A minibinder for a fungal RING-type domain

The surface covered by this binder consisted of one face of a helix and the loops beside it, on a RING-type domain-containing protein from Agaricomycetes incertae sedis. The binder had 64 residues and three helices. Every structure and outcome here came from computed models of the two proteins together, and none was measured.

The target sequence: MVQDILGPASPGAQGGAAPAGGADDEAATALQGRIEMQRRRVTKDGRVKLKLTLLGAVVDKCGICLSQFKDRDEAMLGPKCQHAYHDRCLRRWLAMNRTCPICREALSLGEE

The starting binder: SREEARAFIDSVREGVDEILERKRRGEGEEDAREARRLYNNWKEIFEDPEIREGLDELIELLAQ

Predicted structure:
Amino acid sequence: MVQDILGPASPGAQGGAAPAGGADDEAATALQGRIEMQRRRVTKDGRVKLKLTLLGAVVDKCGICLSQFKDRDEAMLGPKCQHAYHDRCLRRWLAMNRTCPICREALSLGEE
Amino acid sequence: SREEARAFIDSVREGVDEILERKRRGEGEEDAREARRLYNNWKEIFEDPEIREGLDELIELLAQ
Repeated sequence: MVQDILGPASPGAQGGAAPAGGADDEAATALQGRIEMQRRRVTKDGRVKLKLTLLGAVVDKCGICLSQFKDRDEAMLGPKCQHAYHDRCLRRWLAMNRTCPICREALSLGEE
Repeated sequence: SREEARAFIDSVREGVDEILERKRRGEGEEDAREARRLYNNWKEIFEDPEIREGLDELIELLAQ
């Protein structure tokens, strides 16, 4: 059943027990962390390739505002899809929609 | 709420402004295309007219 993964203000608001469809019928909880910047490689052109990670996953830009992450940004990661967002951006999104902004998988902030 | 919708669109606008800046320098065309696709996708999710109108405006800016 694929109904009820969106809210009623937008169709699909969760009533707390809404099926998520498929074998996983509960929303994944976004994982909070801080962006870590690492210098990884110097390219053949002499440019430094920066590697940004969030909880060990390689990330680049916020999937909501599309701005590149900066070192030490507070951010969140979708645990299954590994799409990443600024903490502020995703909290604002999830207040309106309980889904990953990029892939639409069910996503929540956990229990607060 | 209306305040949350406005704040959301404002935060998205910040990224759009950065993409438009790069487009003026001959870069960012692929990012602009990706953003337009994402925002059209978001219009399928949101029914709030303030959000939908905000997304339409951003899509138009990225198309220019």

At the outset, the binder's Phe8, Trp42 and Phe46 gathered around the target's Trp93, while its Asp31 and Glu34 paired with the target's Lys61. A script chose the mutations, and each variant was built on and compared with the best design so far, called the template. All mutations were in the binder.

1. The first variant carried Phe8Met and Leu38Ile, and the predicted effect was unfavorable for binding. In helix 1, Met8 lay against the same target residues as Phe8 had: Arg92, Trp93 and Met96. In helix 2, Leu38 had grazed the target's Gly63, Leu66, Pro101 and Ile102, and Ile38 reached only the last two. The binder's Glu34 and Ile51 also lost their contacts. A flexible methionine may have filled this patch less well than a flat ring, though neither mutation was tested alone.

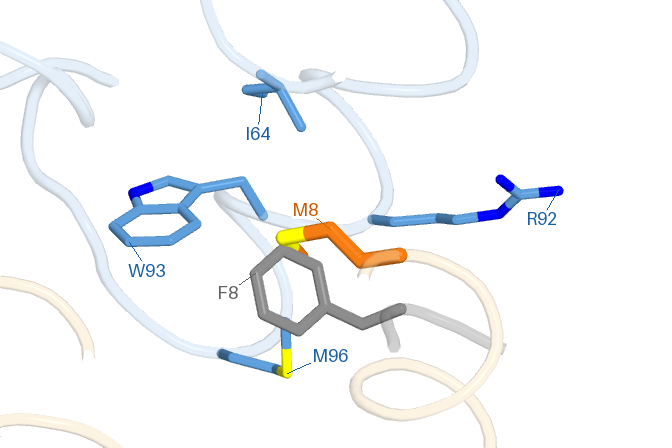
Phe8Met beside the target's Ile64, Arg92, Trp93 and Met96, with the old side chain gray, the new one orange and the target's residues blue. Only one of the repeated predictions is pictured each time, with dashes for its possible hydrogen bonds; only those that persist from model to model count as bonds in the text.

2. Ala7Asp, Leu38Phe and Asn41Leu together appeared to compromise predicted binding severely. The model could not place this variant reliably, so only the old contacts offered clues. Ala7, in helix 1, had rested on the target's Arg92, and Asn41, in helix 2, had hydrogen-bonded to the target's Arg104. Leucine had no polar side chain to offer that arginine, and a ring at position 38 may have crowded the neighboring target loops.

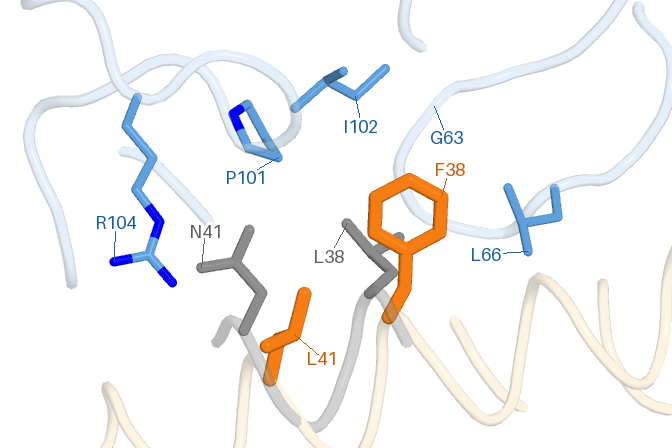
Leu38Phe and Asn41Leu with the target's Gly63, Leu66, Pro101, Ile102 and Arg104.

3. The variant with Trp42Tyr and Glu47Ser performed worse than the template in the prediction, and its position on the target was uncertain. Trp42, in helix 2, had nestled against the target's Ile64, Trp93 and Pro101 and hydrogen-bonded to the backbone of Pro101. The binder's Glu47, in a loop, had no lasting partner. Perhaps the smaller ring could not reproduce the tryptophan's fit in this setting.

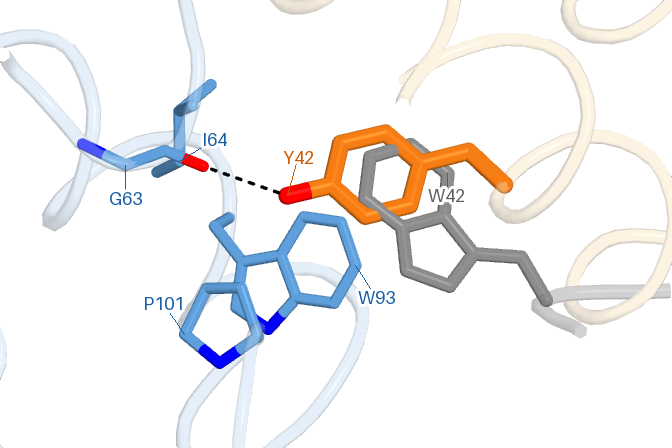
Trp42Tyr with the target's Gly63, Ile64, Trp93 and Pro101.

4. When Glu34Asp and Ile51Leu were applied, predicted binding stayed about flat, and the template was kept. The shorter Asp34, in helix 2, gave up the salt bridge to the target's Lys61, while Leu51, in helix 3, met the target's Met96 just as isoleucine had. That salt bridge therefore seemed dispensable, as exposed charge pairs often are.

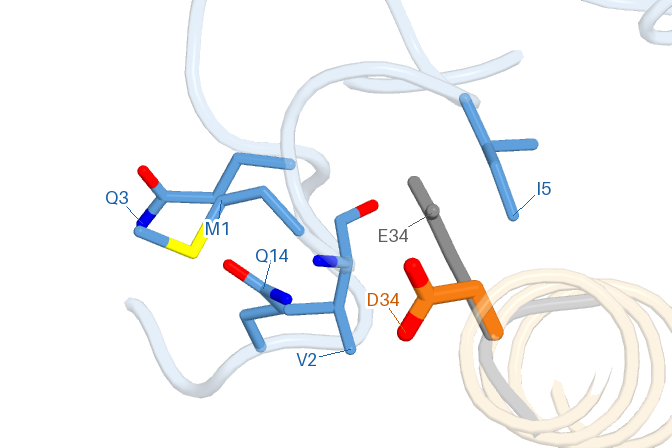
Glu34Asp, with the old binder laid onto the new pose and the target's Met1, Val2, Gln3, Ile5 and Gln14 drawn.

5. With Asp31Met, Glu47Trp and Ile51Val, the binder was expected to bind less tightly. Its pose shifted. Met31, in helix 2, lost the salt bridge to the target's Lys61 and only brushed Leu66. Trp47 made a backbone hydrogen bond with the target's Ile5 and lay along Leu6, Gly7 and Pro8, while Val51 left Met96 and skimmed Ile5. New contacts near the target's N-terminus apparently did not repay what was lost at the main site.

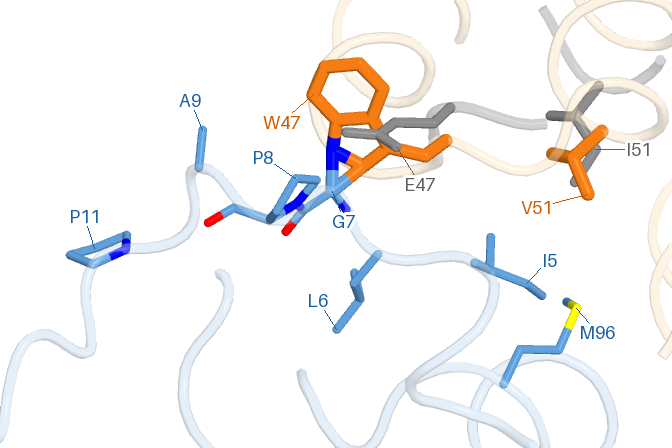
Glu47Trp and Ile51Val with the target's Ile5, Leu6, Gly7, Pro8 and Met96.

6. Next came Val12Leu and Asn41Tyr, and predicted affinity increased, making this the new template. In helix 1, Val12 had hardly reached the target's Ile64, whereas the longer Leu12 packed against it. Tyr41 lost the backbone hydrogen bond with the target's Arg104 but still hydrogen-bonded to that residue and laid its ring against it. Better nonpolar packing plausibly outweighed the contacts lost by the binder's Ile45 and Ile51, though the credit could not be divided between the mutations.

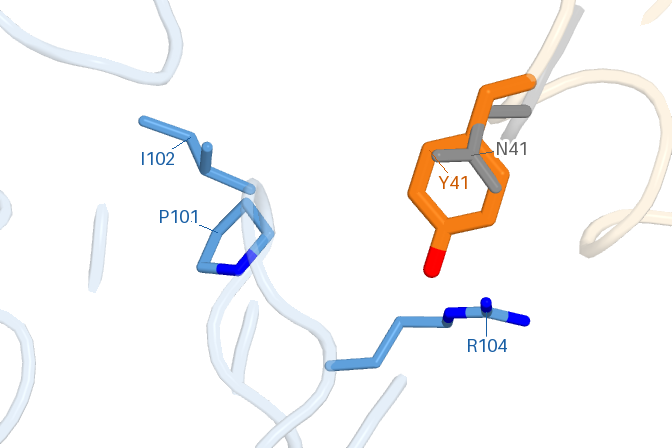
Asn41Tyr with the target's Pro101, Ile102 and Arg104.

7. Lys23Leu was paired with Trp42Tyr, and the predicted effect was strongly unfavorable. No dependable complex emerged. Lys23, in helix 1, had made no regular contact with the target, so suspicion fell on the loss of the tryptophan's packing and its hydrogen bond to the target's Pro101. An effect of Leu23 on the binder's own fold could not be excluded.

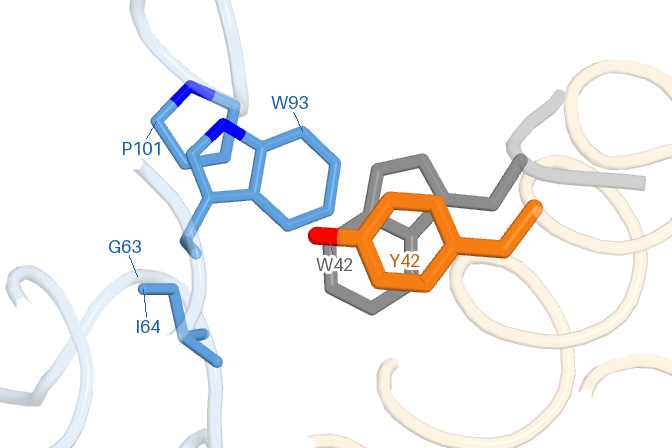
Trp42Tyr near the target's Gly63, Ile64, Trp93 and Pro101.

8. In the models, Glu27Arg with Phe46Tyr appeared to weaken binding greatly. Glu27, in helix 2, had formed a salt bridge with the target's Arg47, and the mutation put two positive charges close together there. Tyr46, in the binder's loop, kept the phenylalanine's contacts with the target's Trp93, Met96 and Asn97. Repulsion was the more visible explanation, although the added hydroxyl may also have been costly to bury.

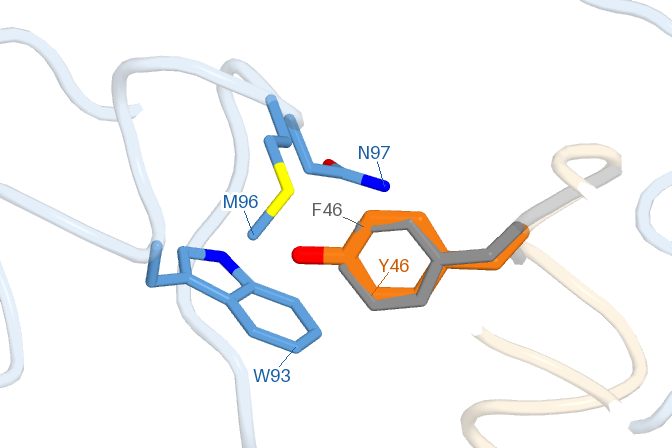
Phe46Tyr with the target's Trp93, Met96 and Asn97, the old binder laid onto the new pose.

9. The Phe8Met and Phe46Gln variant performed far worse than the template in the prediction and found no convincing position. Both phenylalanines had pressed on the target's Trp93 and Met96. Removing both rings, one for a polar amide, probably left that hydrophobic patch poorly covered.

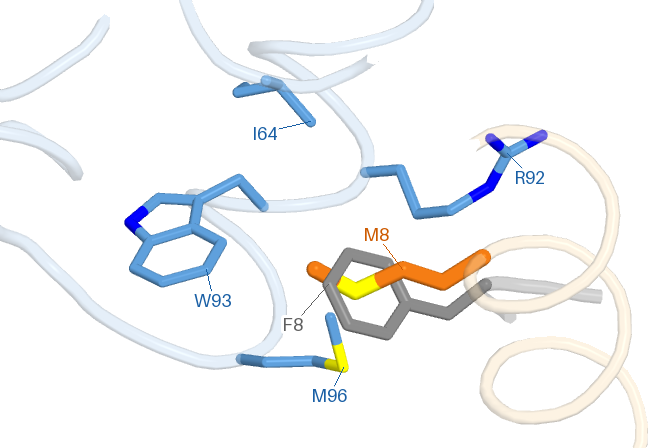
Phe8Met with the target's Ile64, Arg92, Trp93 and Met96, the variant laid onto the earlier design's pose.

10. When Glu21Arg, Trp42Tyr and Asp48Ser were introduced, predicted binding went down sharply, and the pose was unresolved. Neither Glu21, in helix 1, nor Asp48, in the loop, had held on to the target. Once again the only direct contacts at stake were those of Trp42, though the other mutations also made the binder more positive beside a site rich in arginine and lysine.

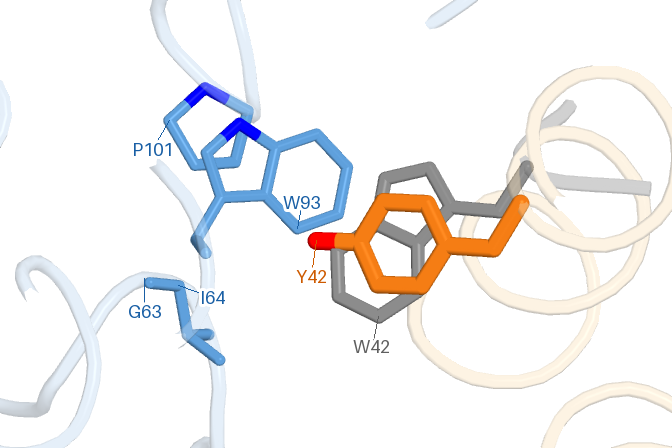
Trp42Tyr alongside the target's Gly63, Ile64, Trp93 and Pro101.

11. With Ser11Val, Trp42Tyr and Glu47Pro, the binder was expected to bind more tightly, and this became the template. The pose shifted. Ser11, in helix 1, had only grazed the target's Cys65 and Arg92, but Val11 sat against Arg88, Cys89 and Arg92. Tyr42 stayed on the target's Trp93 and hydrogen-bonded to the backbone of Ile64 in place of Pro101. Pro47 had no regular target contact. The binder also gained contacts from Ala7 to Arg92 and from Leu12 to Cys65, and a salt bridge from Glu14 to Arg88. Tyrosine at 42 had accompanied three losses, so its value seemed to depend on its companion mutations and the new seating.

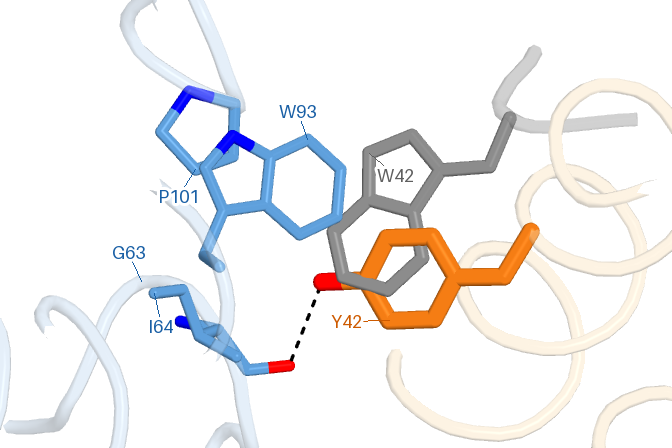
Trp42Tyr amid the target's Gly63, Ile64, Trp93 and Pro101.

12. The following variant combined Glu18Tyr and Ile51Glu, and predicted affinity decreased steeply, with no trustworthy pose. Glu18, in helix 1, had hydrogen-bonded to the target's Ser67 and formed a salt bridge with Lys70, while Ile51 had leaned on the target's Met96. One mutation removed a matched charge and the other put a charge at a nonpolar contact, so either could have been responsible.

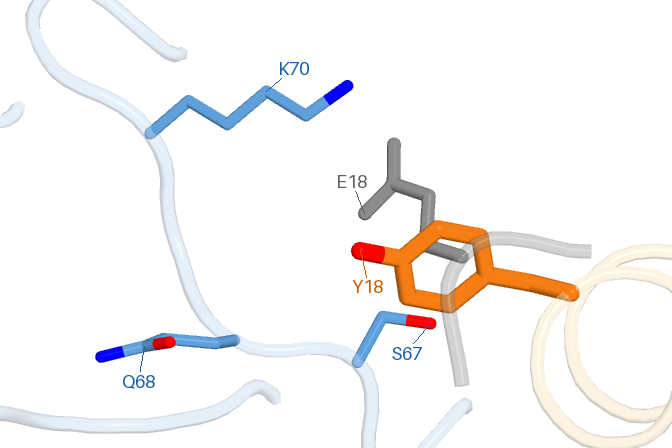
Glu18Tyr with the target's Ser67, Gln68 and Lys70.

13. For Glu4Ala with Leu38Arg, the predicted effect was favorable, and both mutations entered the template. Position 4, in helix 1, made only glancing contact with the target's Met96 before and after. Arg38 preserved the leucine's packing on the target's Leu66 and added a hydrogen bond to the backbone of Gly63. Arginine, with a nonpolar stem and a polar tip, could do both jobs. That was the likelier source of the gain, though alanine may also have steadied the helix.

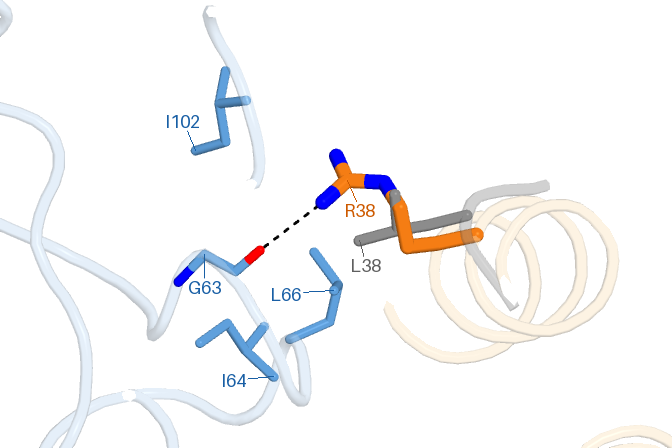
Leu38Arg with the target's Gly63, Ile64, Leu66 and Ile102.

14. Phe8His and Val11Ile appeared to compromise predicted binding badly, leaving the binder without a reliable placement. Phe8 had covered the target's Arg92, Trp93 and Met96, and Val11 had fitted against Arg88, Cys89 and Arg92. Histidine was probably too polar for the first site, and isoleucine may have been too large for the second.

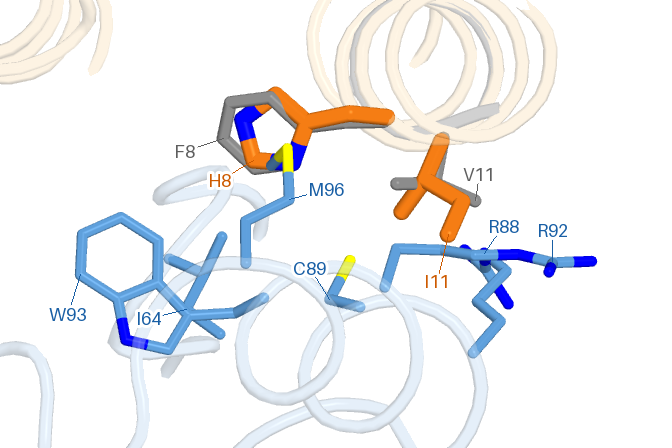
Phe8His and Val11Ile with the target's Arg88, Cys89, Arg92, Trp93 and Met96, the variant laid onto the earlier design's pose.

15. The variant with Gly15Val and Tyr39Met performed far worse than the template in the prediction, and it could not be positioned with confidence. Gly15, in helix 1, had just skirted the target's Cys65 and Ser67, where a branched side chain may have found no room. Tyr39, in helix 2, had lain against the target's Cys65 and hydrogen-bonded to its backbone, a bond that methionine's side chain could not supply.

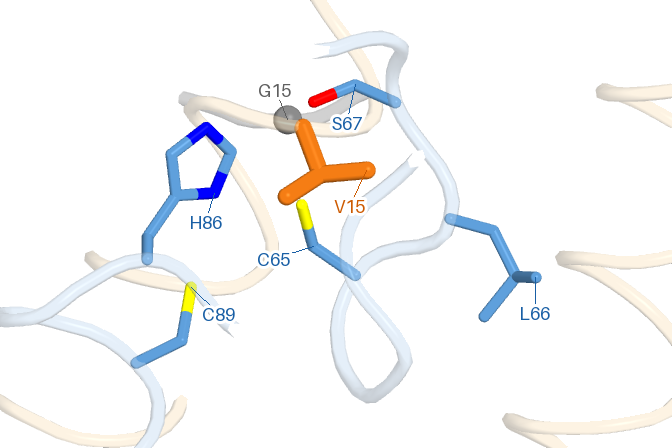
Gly15Val with the target's Cys65, Leu66, Ser67, His86 and Cys89, the variant laid onto the earlier design's pose.

16. When Tyr42Leu and Ile45Met were applied to helix 2, predicted binding fell a long way, and no credible complex was found. Ile45 had only lightly met the target's Trp93 and Asn97. The larger loss was probably at position 42, where leucine offered neither a ring for the target's Trp93 nor a hydroxyl for the backbone of Ile64.

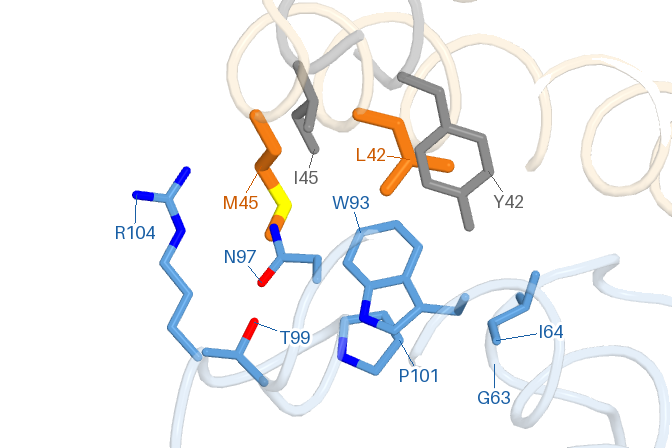
Tyr42Leu and Ile45Met with the target's Ile64, Trp93, Asn97, Pro101 and Arg104.

17. With Glu3Ala and Tyr41Arg, the binder was expected to bind about as tightly, so the template stood. Position 3, in helix 1, had no consistent target contact in either form. Arg41 lost the tyrosine's hydrogen bond to the target's Arg104 and found no replacement, suggesting that this bond contributed little in the current pose.

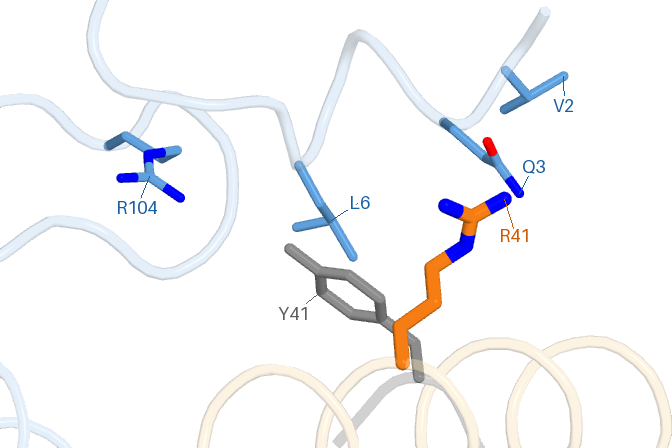
Tyr41Arg with the target's Val2, Gln3, Leu6 and Arg104.

18. Val11Ser and Tyr41Asn restored two starting residues, and predicted affinity roughly matched that of the template, which was retained. Ser11 still met the target's Arg88 and Cys89, though not Arg92, and the binder's Glu14 gained packing on Arg88. Asn41 had no lasting partner. Both reversed mutations had arrived in improved variants, yet neither seemed necessary by this stage.

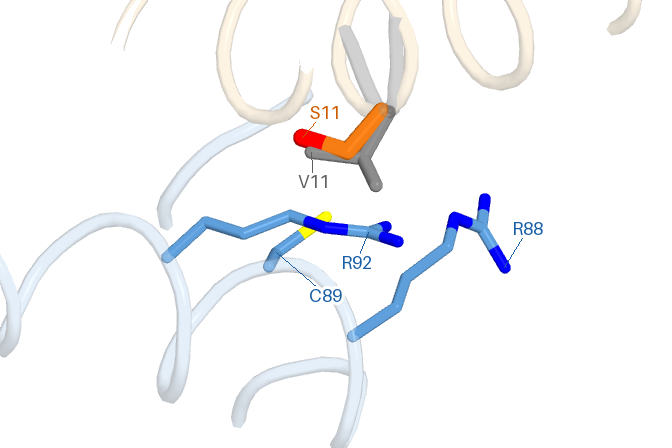
Val11Ser with the target's Arg88, Cys89 and Arg92, the old binder laid onto the new pose.

19. For Arg22Lys with Asp31Lys, the predicted effect was unfavorable. Arg22, in helix 1, had rested on the target's Gln68, and Lys22 did not. Lys31 traded the salt bridge with the target's Lys61 for a hydrogen bond to the backbone of Leu66. The binder's Ile19 and Ala35 also lost their packing on Ser67 and Leu66, and Tyr39 lost its hydrogen bond to Cys65. The charge reversal may have loosened the hold on this whole loop, although Lys22 could have contributed.

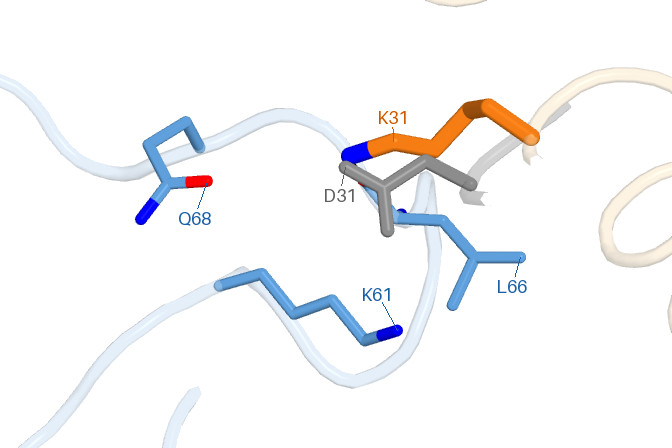
Asp31Lys with the target's Lys61, Leu66 and Gln68.

The best design overall was variant 13, which carried Glu4Ala, Ser11Val, Val12Leu, Leu38Arg, Asn41Tyr, Trp42Tyr and Glu47Pro. It was predicted to bind far better than the starting binder, with a confidently modeled interface.

The final sequence: SREAARAFIDVLREGVDEILERKRRGEGEEDAREARRRYNYYKEIFPDPEIREGLDELIELLAQ

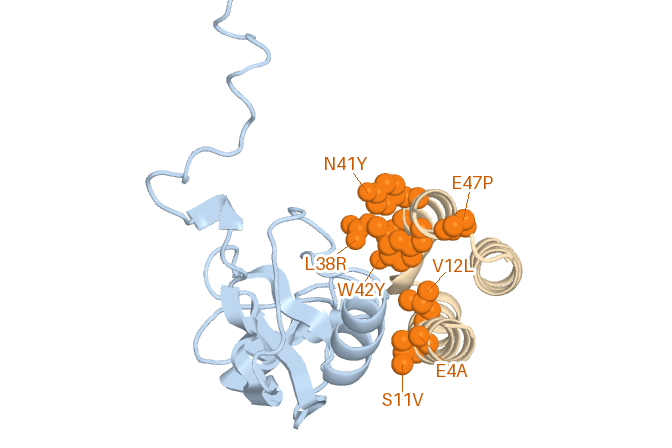
The whole final complex, with the target pale blue, the binder pale orange and the side chains that differ from the start shown as orange spheres.

Because mutations always came in groups, the preferences at individual positions remained inferences. The predictions favored aromatic cover for the target's Trp93 and Met96, from phenylalanines at binder positions 8 and 46, with a nonpolar residue at 51 beside them. Position 42 called for a ring that could also donate a hydrogen bond, tryptophan in the original pose or tyrosine in the shifted one. Along the target loop from Gly63 to Ser67, the models favored leucine at binder position 12, glycine at 15, and Arg38 and Tyr39, which combined packing with hydrogen bonds to the target's backbone.

Around the rim, the favored design set the binder's acidic Glu14, Glu18 and Asp31 against the target's Arg88, Lys70 and Lys61. Position 11 accepted valine or serine, and positions 34 and 41 tolerated change. The predictions argued against positive charges facing the target's basic residues, polar replacements over its hydrophobic patch, added bulk at binder positions 11 and 15, and trading contacts at the main site for ones near the target's N-terminus.